Shaping a minibinder for a bacterial CoA-binding domain-containing protein

The surface this binder covers on its target, a bacterial CoA-binding domain-containing protein, is built from helices and the loops between them. It includes a patch of nonpolar side chains, several arginines and some acidic residues. The binder is a helical miniprotein of 64 residues.

The target sequence is: MSATRRRRLTADKVTPHRAATGDTGDVHRTEIDPIWQDLAVLERLVRESRTIAVVGLSADERRPSHGVASYLVASGLTLFPVNPALTEWQGLRAYPSLADVPGPIDVVDVFRRPEHAVAVAHEAVAVGAGALWLQLGVISQEAAEVAAAGGLDVVVDRCFAVEHREVVGWS

The starting design is: MEEQEEERRMLLRLSGFVLEFSGDKEAGIKFVRNMIEHYEENGTVAYMQDAIYDDELFDEVAAQ

A model of the two together, with the target as the first chain:
């Protein structure tokens, strides 16, 4: 319901999150289309997905991507770490790109700044992934549209681990 | 008004995310404390959103 703020559909949609140095009144932010936060889609993805490629996964335990990935592995999901700076993560082989991942990807879970999300969306479409999931605070209308046009399910600005815990629970 | 309230809501969501999923509790708390201070000074969570997913910015916020 935040549509009353100005919506920017142009080149500066990547920059507005960092432009505010004192006055937020001049910062344009892209609002999230509600279709990218459909509860039925979220629930189905967390219940049914088995293979998750985590793009931007960090080896640094301080990073939330590390904790999310640890949760997903502990939950019994098959995890494909994707980060060109890593060769392995927690004993799992890491891959420099989605194209290098050796198997079907149900969900591409994106821990990258919004300006990088569009490239990841194109890669996810090219490898035939089932869904593009942009993590909490990762907001890109363009990435969502690319993925949806390619036939993927799309979730924006949500944490896969949180939604998984809420729907599936711990046992 | 609405913009500021939405910024505060995002601050809450991002803070909870960092606190829950940081494997180093002290670093997570420090990150959140510093980002709240930044939000109070600047009125936006944009720096926190960037820093969560940027190695250099995260290091500056969490450790420096």
């Amino acid at each position: 319901m935040s549509a009353t703020r100005r919506r920017r559909l142009t080149a500066d949609k990547v920059t507005p999150h960092r432009a505010a140095t004192g006055d937020t009144g001049d910062v344009h932010r892209t609002e999230i289309d509600p279709i990218w936060q459909d509860l039925a889609v979220l629930e189905r993805l967390v219940r049914e997905s088995r293979t998750i490629a985590v793009v931007g996964l960090s080896a640094d335990e301080r990073r939330p991507s590390h904790g999310v990935a640890s949760y997903l592995v502990a939950s019994g999901l098959t995890l494909f770490p994707v980060n060109p700076a890593l060769t392995e993560w927690q004993g799992l082989r890491a891959y420099p790109s989605l194209a290098d991942v050796p198997g079907p990807i149900d969900v591409v879970d994106v821990f990258r700044r919004p300006e990088h999300a569009v490239a990841v969306a194109h890669e996810a479409v090219a490898v035939g992934a089932g869904a593009l999931w942009l993590q909490l605070g990762v907001i890109s209308q363009e990435a969502a549209e690319v993925a949806a046009a390619g036939g993927l399910d799309v979730v924006v600005d949500r944490c896969f681990a949180v939604e998984h815990r809420e729907v599936v629970g711990w046992s | 008004m609405e913009e500021q309230e939405e910024e505060r809501r995002m601050l809450l969501r991002l803070s909870g995310f960092v606190l829950e999923f940081s494997g180093d509790k002290e670093a997570g708390i420090k990150f959140v404390r510093n980002m709240i201070e930044h939000y109070e000074e600047n009125g936006t969570v944009a720096y926190m959103q960037d820093a969560i997913y940027d190695d250099e910015l995260f290091d500056e916020v969490a450790a420096q």

All structures and outcomes here are computed predictions, and none has been checked by experiment. Each design changes the current lead, the best binder so far, and is compared with it.

What happens when the starting design takes D24E, D54P and F58W together? It ranks far lower, with no reliable bound arrangement. In the current lead, binder Asp24 rests against target Arg62, Asp54 forms a salt bridge with target Arg113, and Phe58 lies against target Arg62 and Arg63. Proline removes a charge and constrains a loop, while tryptophan adds bulk, but the blame cannot be assigned to one change.

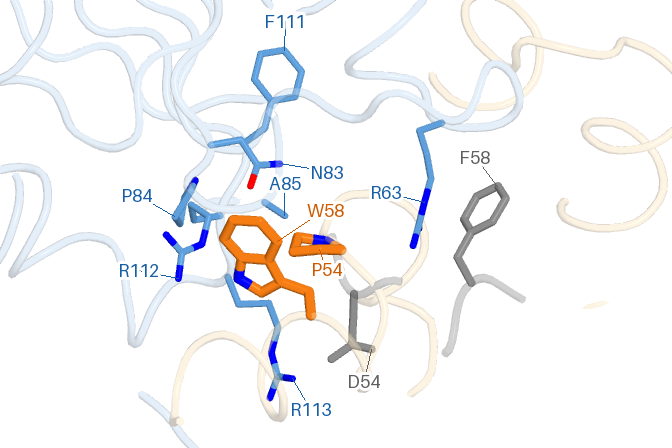
F58W and D54P are overlaid on the earlier pose near target Arg63, Phe111 and Arg113, with old side chains gray, new ones orange and target residues blue. Dashes in these pictures mark polar contacts in a single prediction; only those that persist from model to model count as bonds in the text.

How does L14R, in the first helix, fare? This design is expected to be a far weaker binder. Binder Leu14 touches target Leu136, whereas the arginine version cannot be placed with confidence. A charged group is probably a poor partner for that nonpolar side chain.

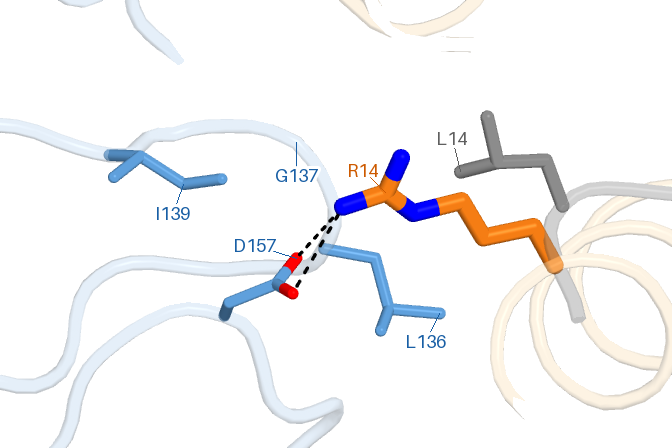
L14R is shown with target Leu136, Gly137, Ile139 and Asp157.

What does F17M do, one turn along the helix? The design ranks lower. Binder Phe17 spans target Pro64, Val68, Leu136 and Cys159, and methionine keeps all but Val68. The binder also shifts, and its Phe21 loses target Cys159. A flexible chain seems to fill this hydrophobic patch less well than a broad ring.

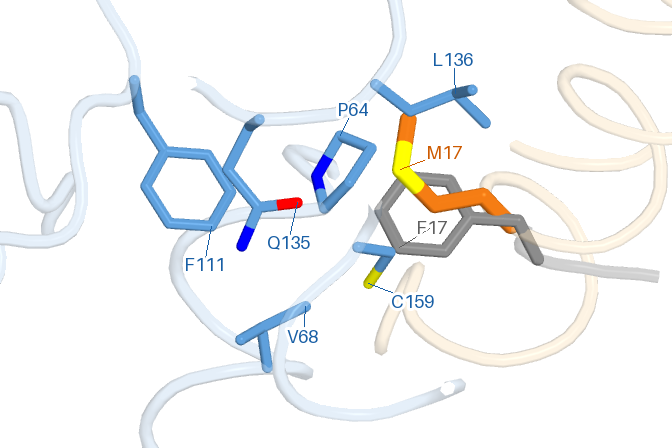
F17M appears among target Pro64, Val68, Leu136 and Cys159.

Where do F21L, D50W and D59Y leave the design? It ranks far lower, and its position on the target becomes uncertain. Binder Phe21 normally covers target Pro64, Gly67, Val68, Cys159, Ala161 and Val162, while Asp59 pairs with target Arg62 and Asp50 grazes target Arg113. Shrinking such a well-connected ring is a plausible cost, though the lost charges or added bulk could also matter.

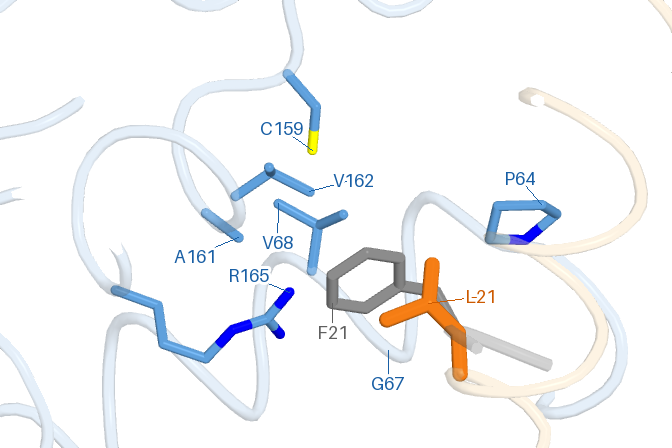
F21L is overlaid on the earlier pose beside target Pro64, Gly67, Val68 and Val162.

What comes of reversing a charge with E6R? The design ranks higher and becomes the current lead. Binder Glu6, in the first helix, touches target Arg5 but sits near the like charge of target Glu31. Arginine forms a salt bridge with Glu31 and meets neighboring Thr30, which binder Met10 also reaches as the pose shifts. Turning repulsion into attraction is the likely benefit.

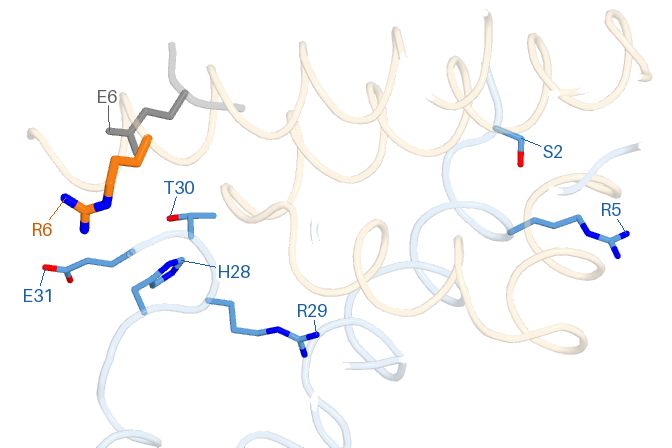
E6R is shown near target Arg5, Thr30 and Glu31.

With Arg6 in place, what follows from A46Q, D50I and Q64L? A far weaker binder is expected, and no dependable pose emerges. In the current lead, binder Asp50 lies against target Arg113, while Ala46 and Gln64 make no steady contact. Losing an acid beside that arginine may hurt, but the changes are not tested separately.

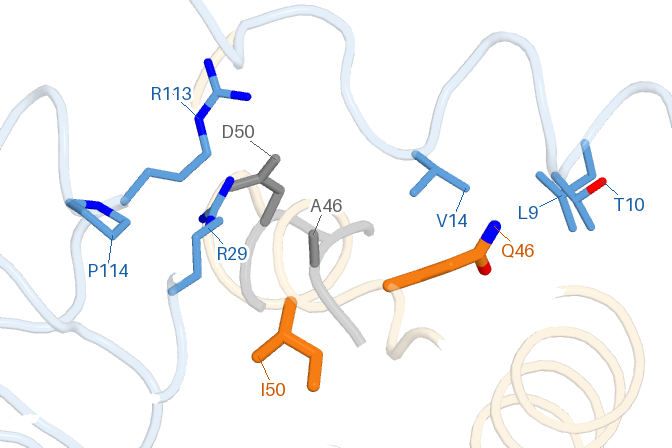
D50I and A46Q are overlaid on the earlier pose near target Arg29, Arg113 and Pro114.

How does F17V compare with the current lead? It ranks lower. Valine keeps target Pro64 and Leu136 but reaches neither Val68 nor Cys159. Binder Phe21 again loses Cys159, and binder Tyr53 loses target Arg113, although some contacts form elsewhere. Together with the methionine result, this suggests that position 17 needs size and shape as well as nonpolar character.

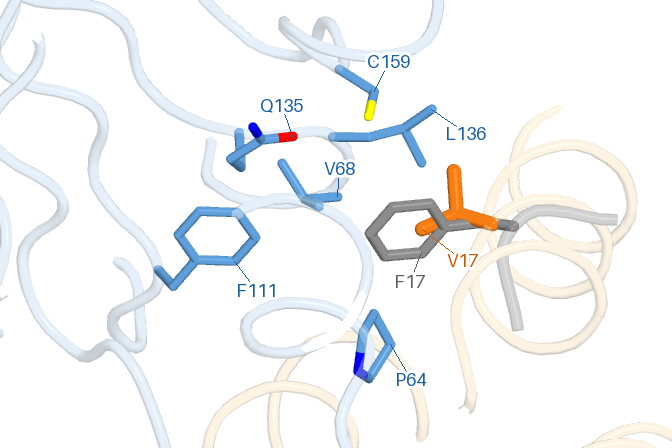
F17V is drawn with target Pro64, Val68, Leu136 and Cys159.

What is the effect of R6A? The design is expected to be a weaker binder, so Arg6 stays. Alanine touches target Arg29 but gives up Thr30 and the salt bridge to Glu31. Arginine therefore seems to contribute something beyond the removal of an unfavorable acid.

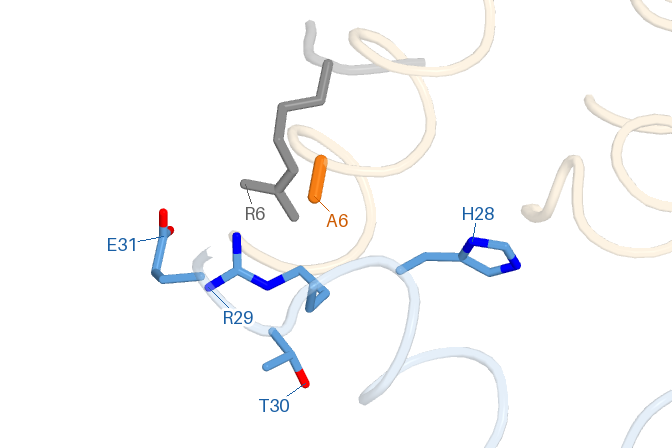
R6A appears beside target Arg29, Thr30 and Glu31.

What about A62L, in the fourth helix? This design ranks higher and takes over as the current lead. Binder Ala62 only brushes target Arg62, whereas leucine settles against it, and binder Val18 gains contact with target Pro64. Arginine has a hydrocarbon stem beneath its charged tip, so a longer nonpolar neighbor can plausibly cover more of it.

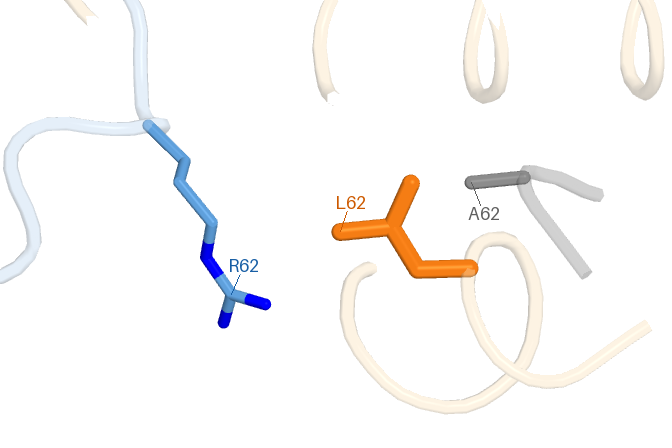
The binder's A62L change is shown with target Arg62.

How do S22Y, D50Y and F58E work out together? The design ranks far lower and adopts a different pose. Binder Tyr22 keeps the hydrogen bond to the backbone of target Arg62 and adds contact with target Pro64. However, Tyr50 loses the aspartate's salt bridges to target Arg29 and Arg113, and Glu58 leaves target Arg62 and Arg63, where the phenylalanine rests. Those losses may outweigh the added contact.

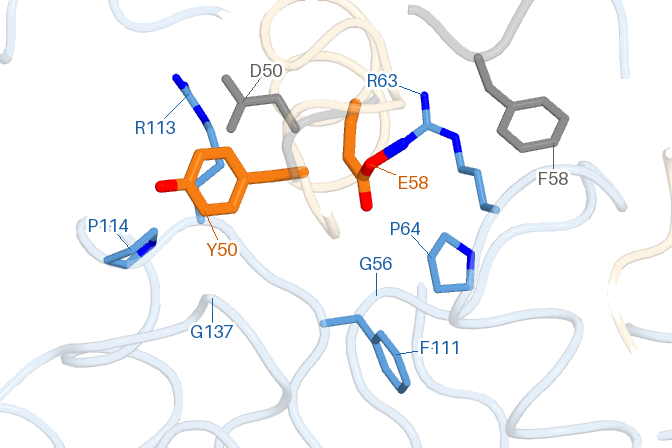
D50Y and F58E are shown with target Gly56, Arg63, Phe111 and Arg113.

What do N34K, A46S and D55P bring? The design ranks about the same and is not carried forward. Binder position 34 has no steady contact either way, Ser46 loosens the contact with target Arg29, and Pro55 rests against target Arg63 in place of a salt bridge. Other contacts come and go. The charge at position 55 appears dispensable, at least in this combination.

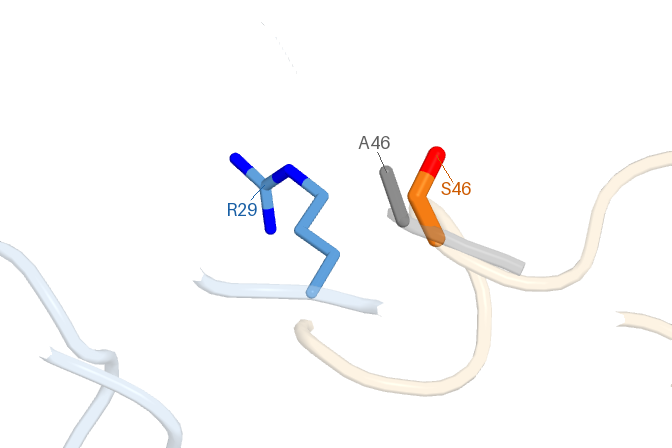
A46S is drawn next to target Arg29.

How does the design respond to E7L? It ranks far lower, with no trustworthy placement on the target. Binder Glu7 only skims target Thr30 in the current lead, so its contacts do not explain so large a fall. It pairs with target Arg29 in the starting design, which hints that its charge may matter.

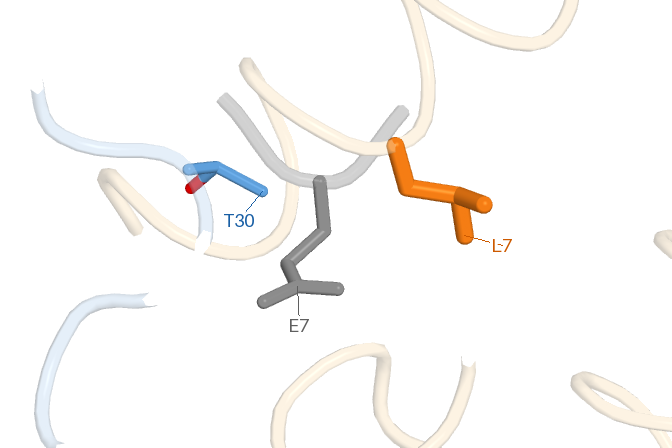
E7L is overlaid on the earlier pose beside target Thr30.

What if the first helix takes L14F? A weaker binder is expected. Phenylalanine keeps target Leu136 and adds Gly137, but binder Met10 loses that same glycine and binder Ile52 loses target Pro64. The larger ring seems to gain its contact at the expense of the surrounding fit.

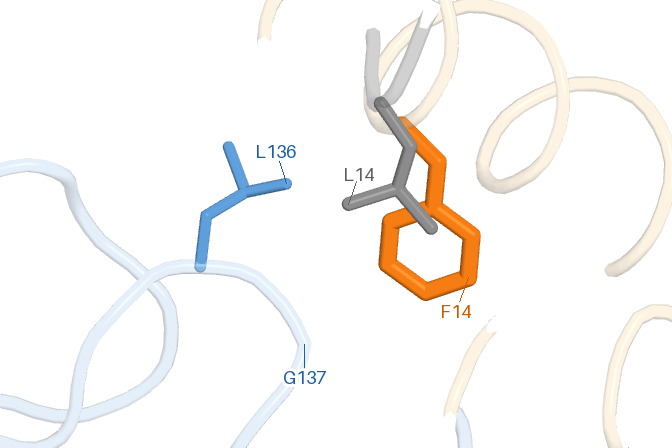
L14F appears with target Leu136 and Gly137.

Where does Q4K place the design? It ranks roughly level with the current lead, which is kept. Neither side chain at binder position 4 makes steady contact with the target. The pose shifts and binder Ala46 loses target Arg29, apparently at little cost.

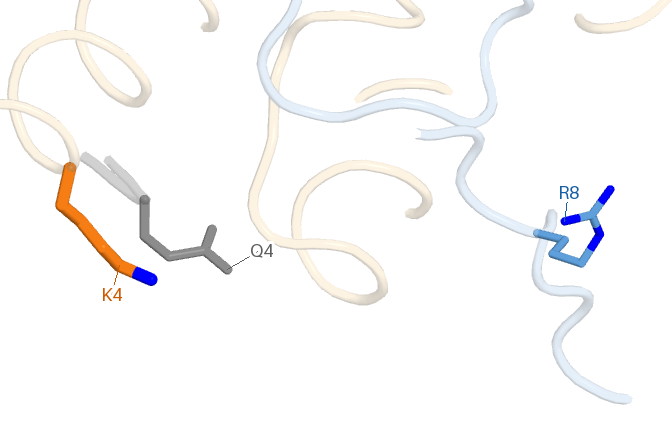
Q4K is shown with target Arg8.

What results from combining E2S, Q49V and D55Q? This design is expected to be a stronger binder, and all three changes pass into the current lead. Binder position 2 makes no steady contact before or after. In the third helix, Val49 trades hydrogen bonds to the backbone of target Arg29 and Gly137 for close contact with target Pro114 and Gly137. Binder Gln55 replaces a salt bridge to target Arg63 with hydrogen bonds to target Ser58, Asp60 and Arg63. A neutral amide can both donate and accept hydrogen bonds, which may suit this loop of mixed charge, but no single change can take the credit.

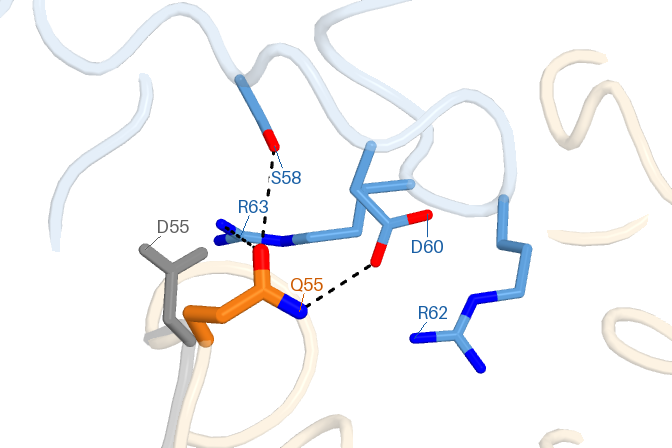
D55Q is drawn among target Ser58, Asp60, Arg62 and Arg63.

How does R6K turn out? The ranking is essentially unchanged, and the current lead keeps arginine. Lysine merely grazes target Thr30 and lacks the salt bridge to target Glu31. Since glutamate and alanine both rank below arginine, positive charge in this area may matter more than one exact pairing.

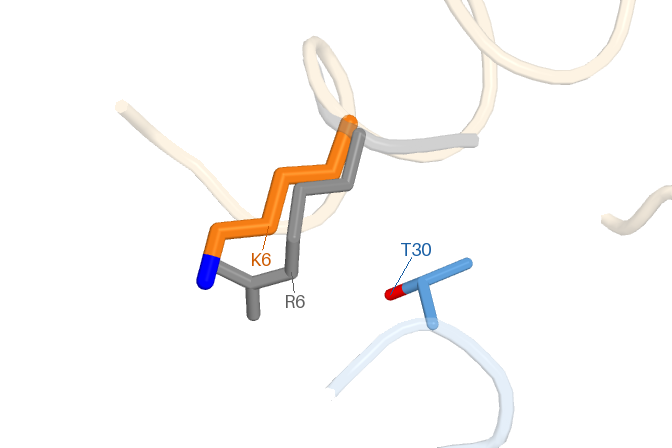
R6K is shown near target Thr30, with the old binder overlaid on the new pose.

What difference does M10Q make? The design ranks about the same, and Met10 stays. The binder's methionine lies against target Gly137, while glutamine hydrogen bonds to target Asp157. One interaction appears to substitute for the other.

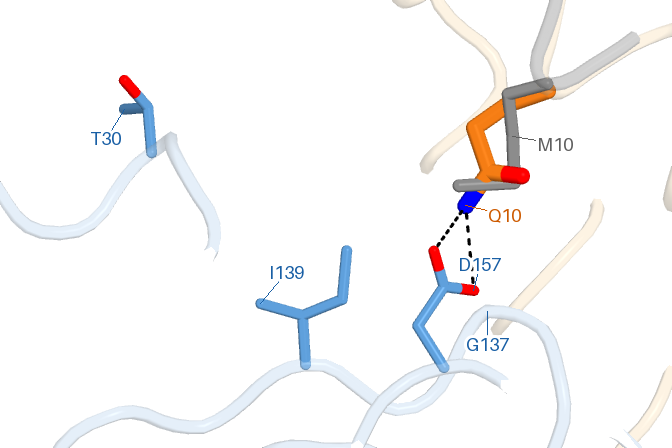
M10Q appears with target Thr30, Gly137, Ile139 and Asp157.

How do E7N, L14V and A46L fare as a set? The design ranks far lower. Binder Asn7 loses the faint contact with target Thr30, Val14 still meets target Leu136, and Leu46 gains target Arg29. The pose shifts, separating binder Met10 from target Gly137 and Val49 from target Pro114, and breaking the salt bridge from Asp50 to target Arg113. Positions 7 and 14 are each sensitive to other changes, so either could contribute.

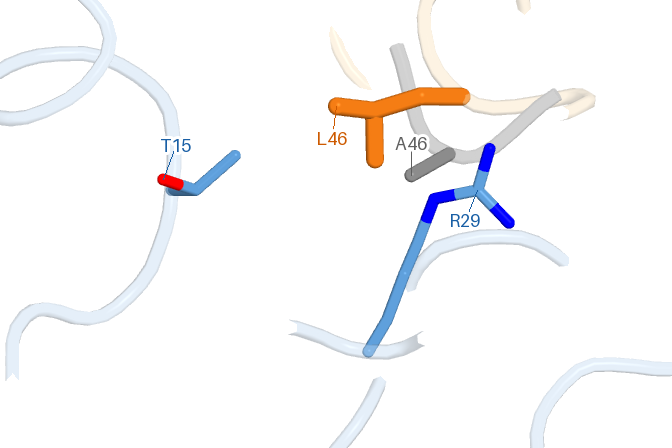
A46L is shown near target Thr15 and Arg29, with the old binder overlaid on the new pose.

The best design overall carries E2S, E6R, Q49V, D55Q and A62L, and ranks far higher than the start. Its sequence is: MSEQERERRMLLRLSGFVLEFSGDKEAGIKFVRNMIEHYEENGTVAYMVDAIYDQELFDEVLAQ

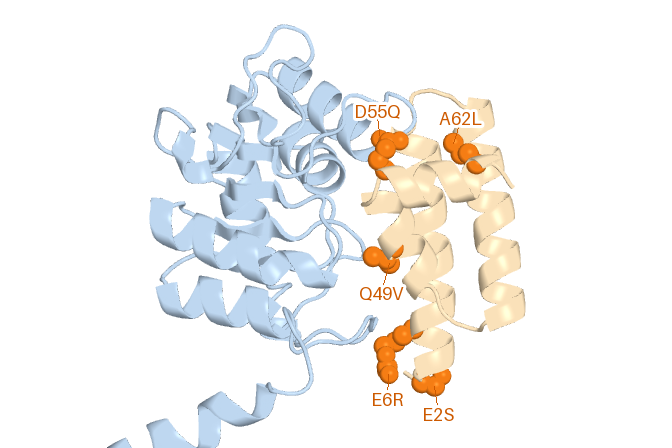
The whole final complex shows the target in pale blue and the binder in pale orange, with side chains that differ from the start as orange spheres.

For this target, the predictions favor a closely fitted nonpolar face on the binder's first helix. Leu14, Phe17 and Phe21 together cover target Pro64, Val68, Leu136 and Cys159, with leucine preferred at 14 and the aromatic ring at 17. Along the same helix they favor a positive side chain at 6, near target Glu31, and keeping Glu7, while position 10 accepts methionine or glutamine. Binder Arg13 and Glu20 pair with target Asp157 and Arg165, and Tyr53 lies along target Phe111 to Arg113, though none of these three is varied.

Around the target's arginine-bearing loops, the predictions favor leucine at binder position 62 against target Arg62. With support only from combined changes, they also favor Phe58 against target Arg62 and Arg63, acids at 50 and 54 beside target Arg113, valine at 49 by target Pro114, and glutamine at 55 for hydrogen bonding. They argue against arginine or extra bulk at 14, smaller side chains at 17, glutamate or alanine at 6, and leucine at 7, even though that position seems hardly to meet the target.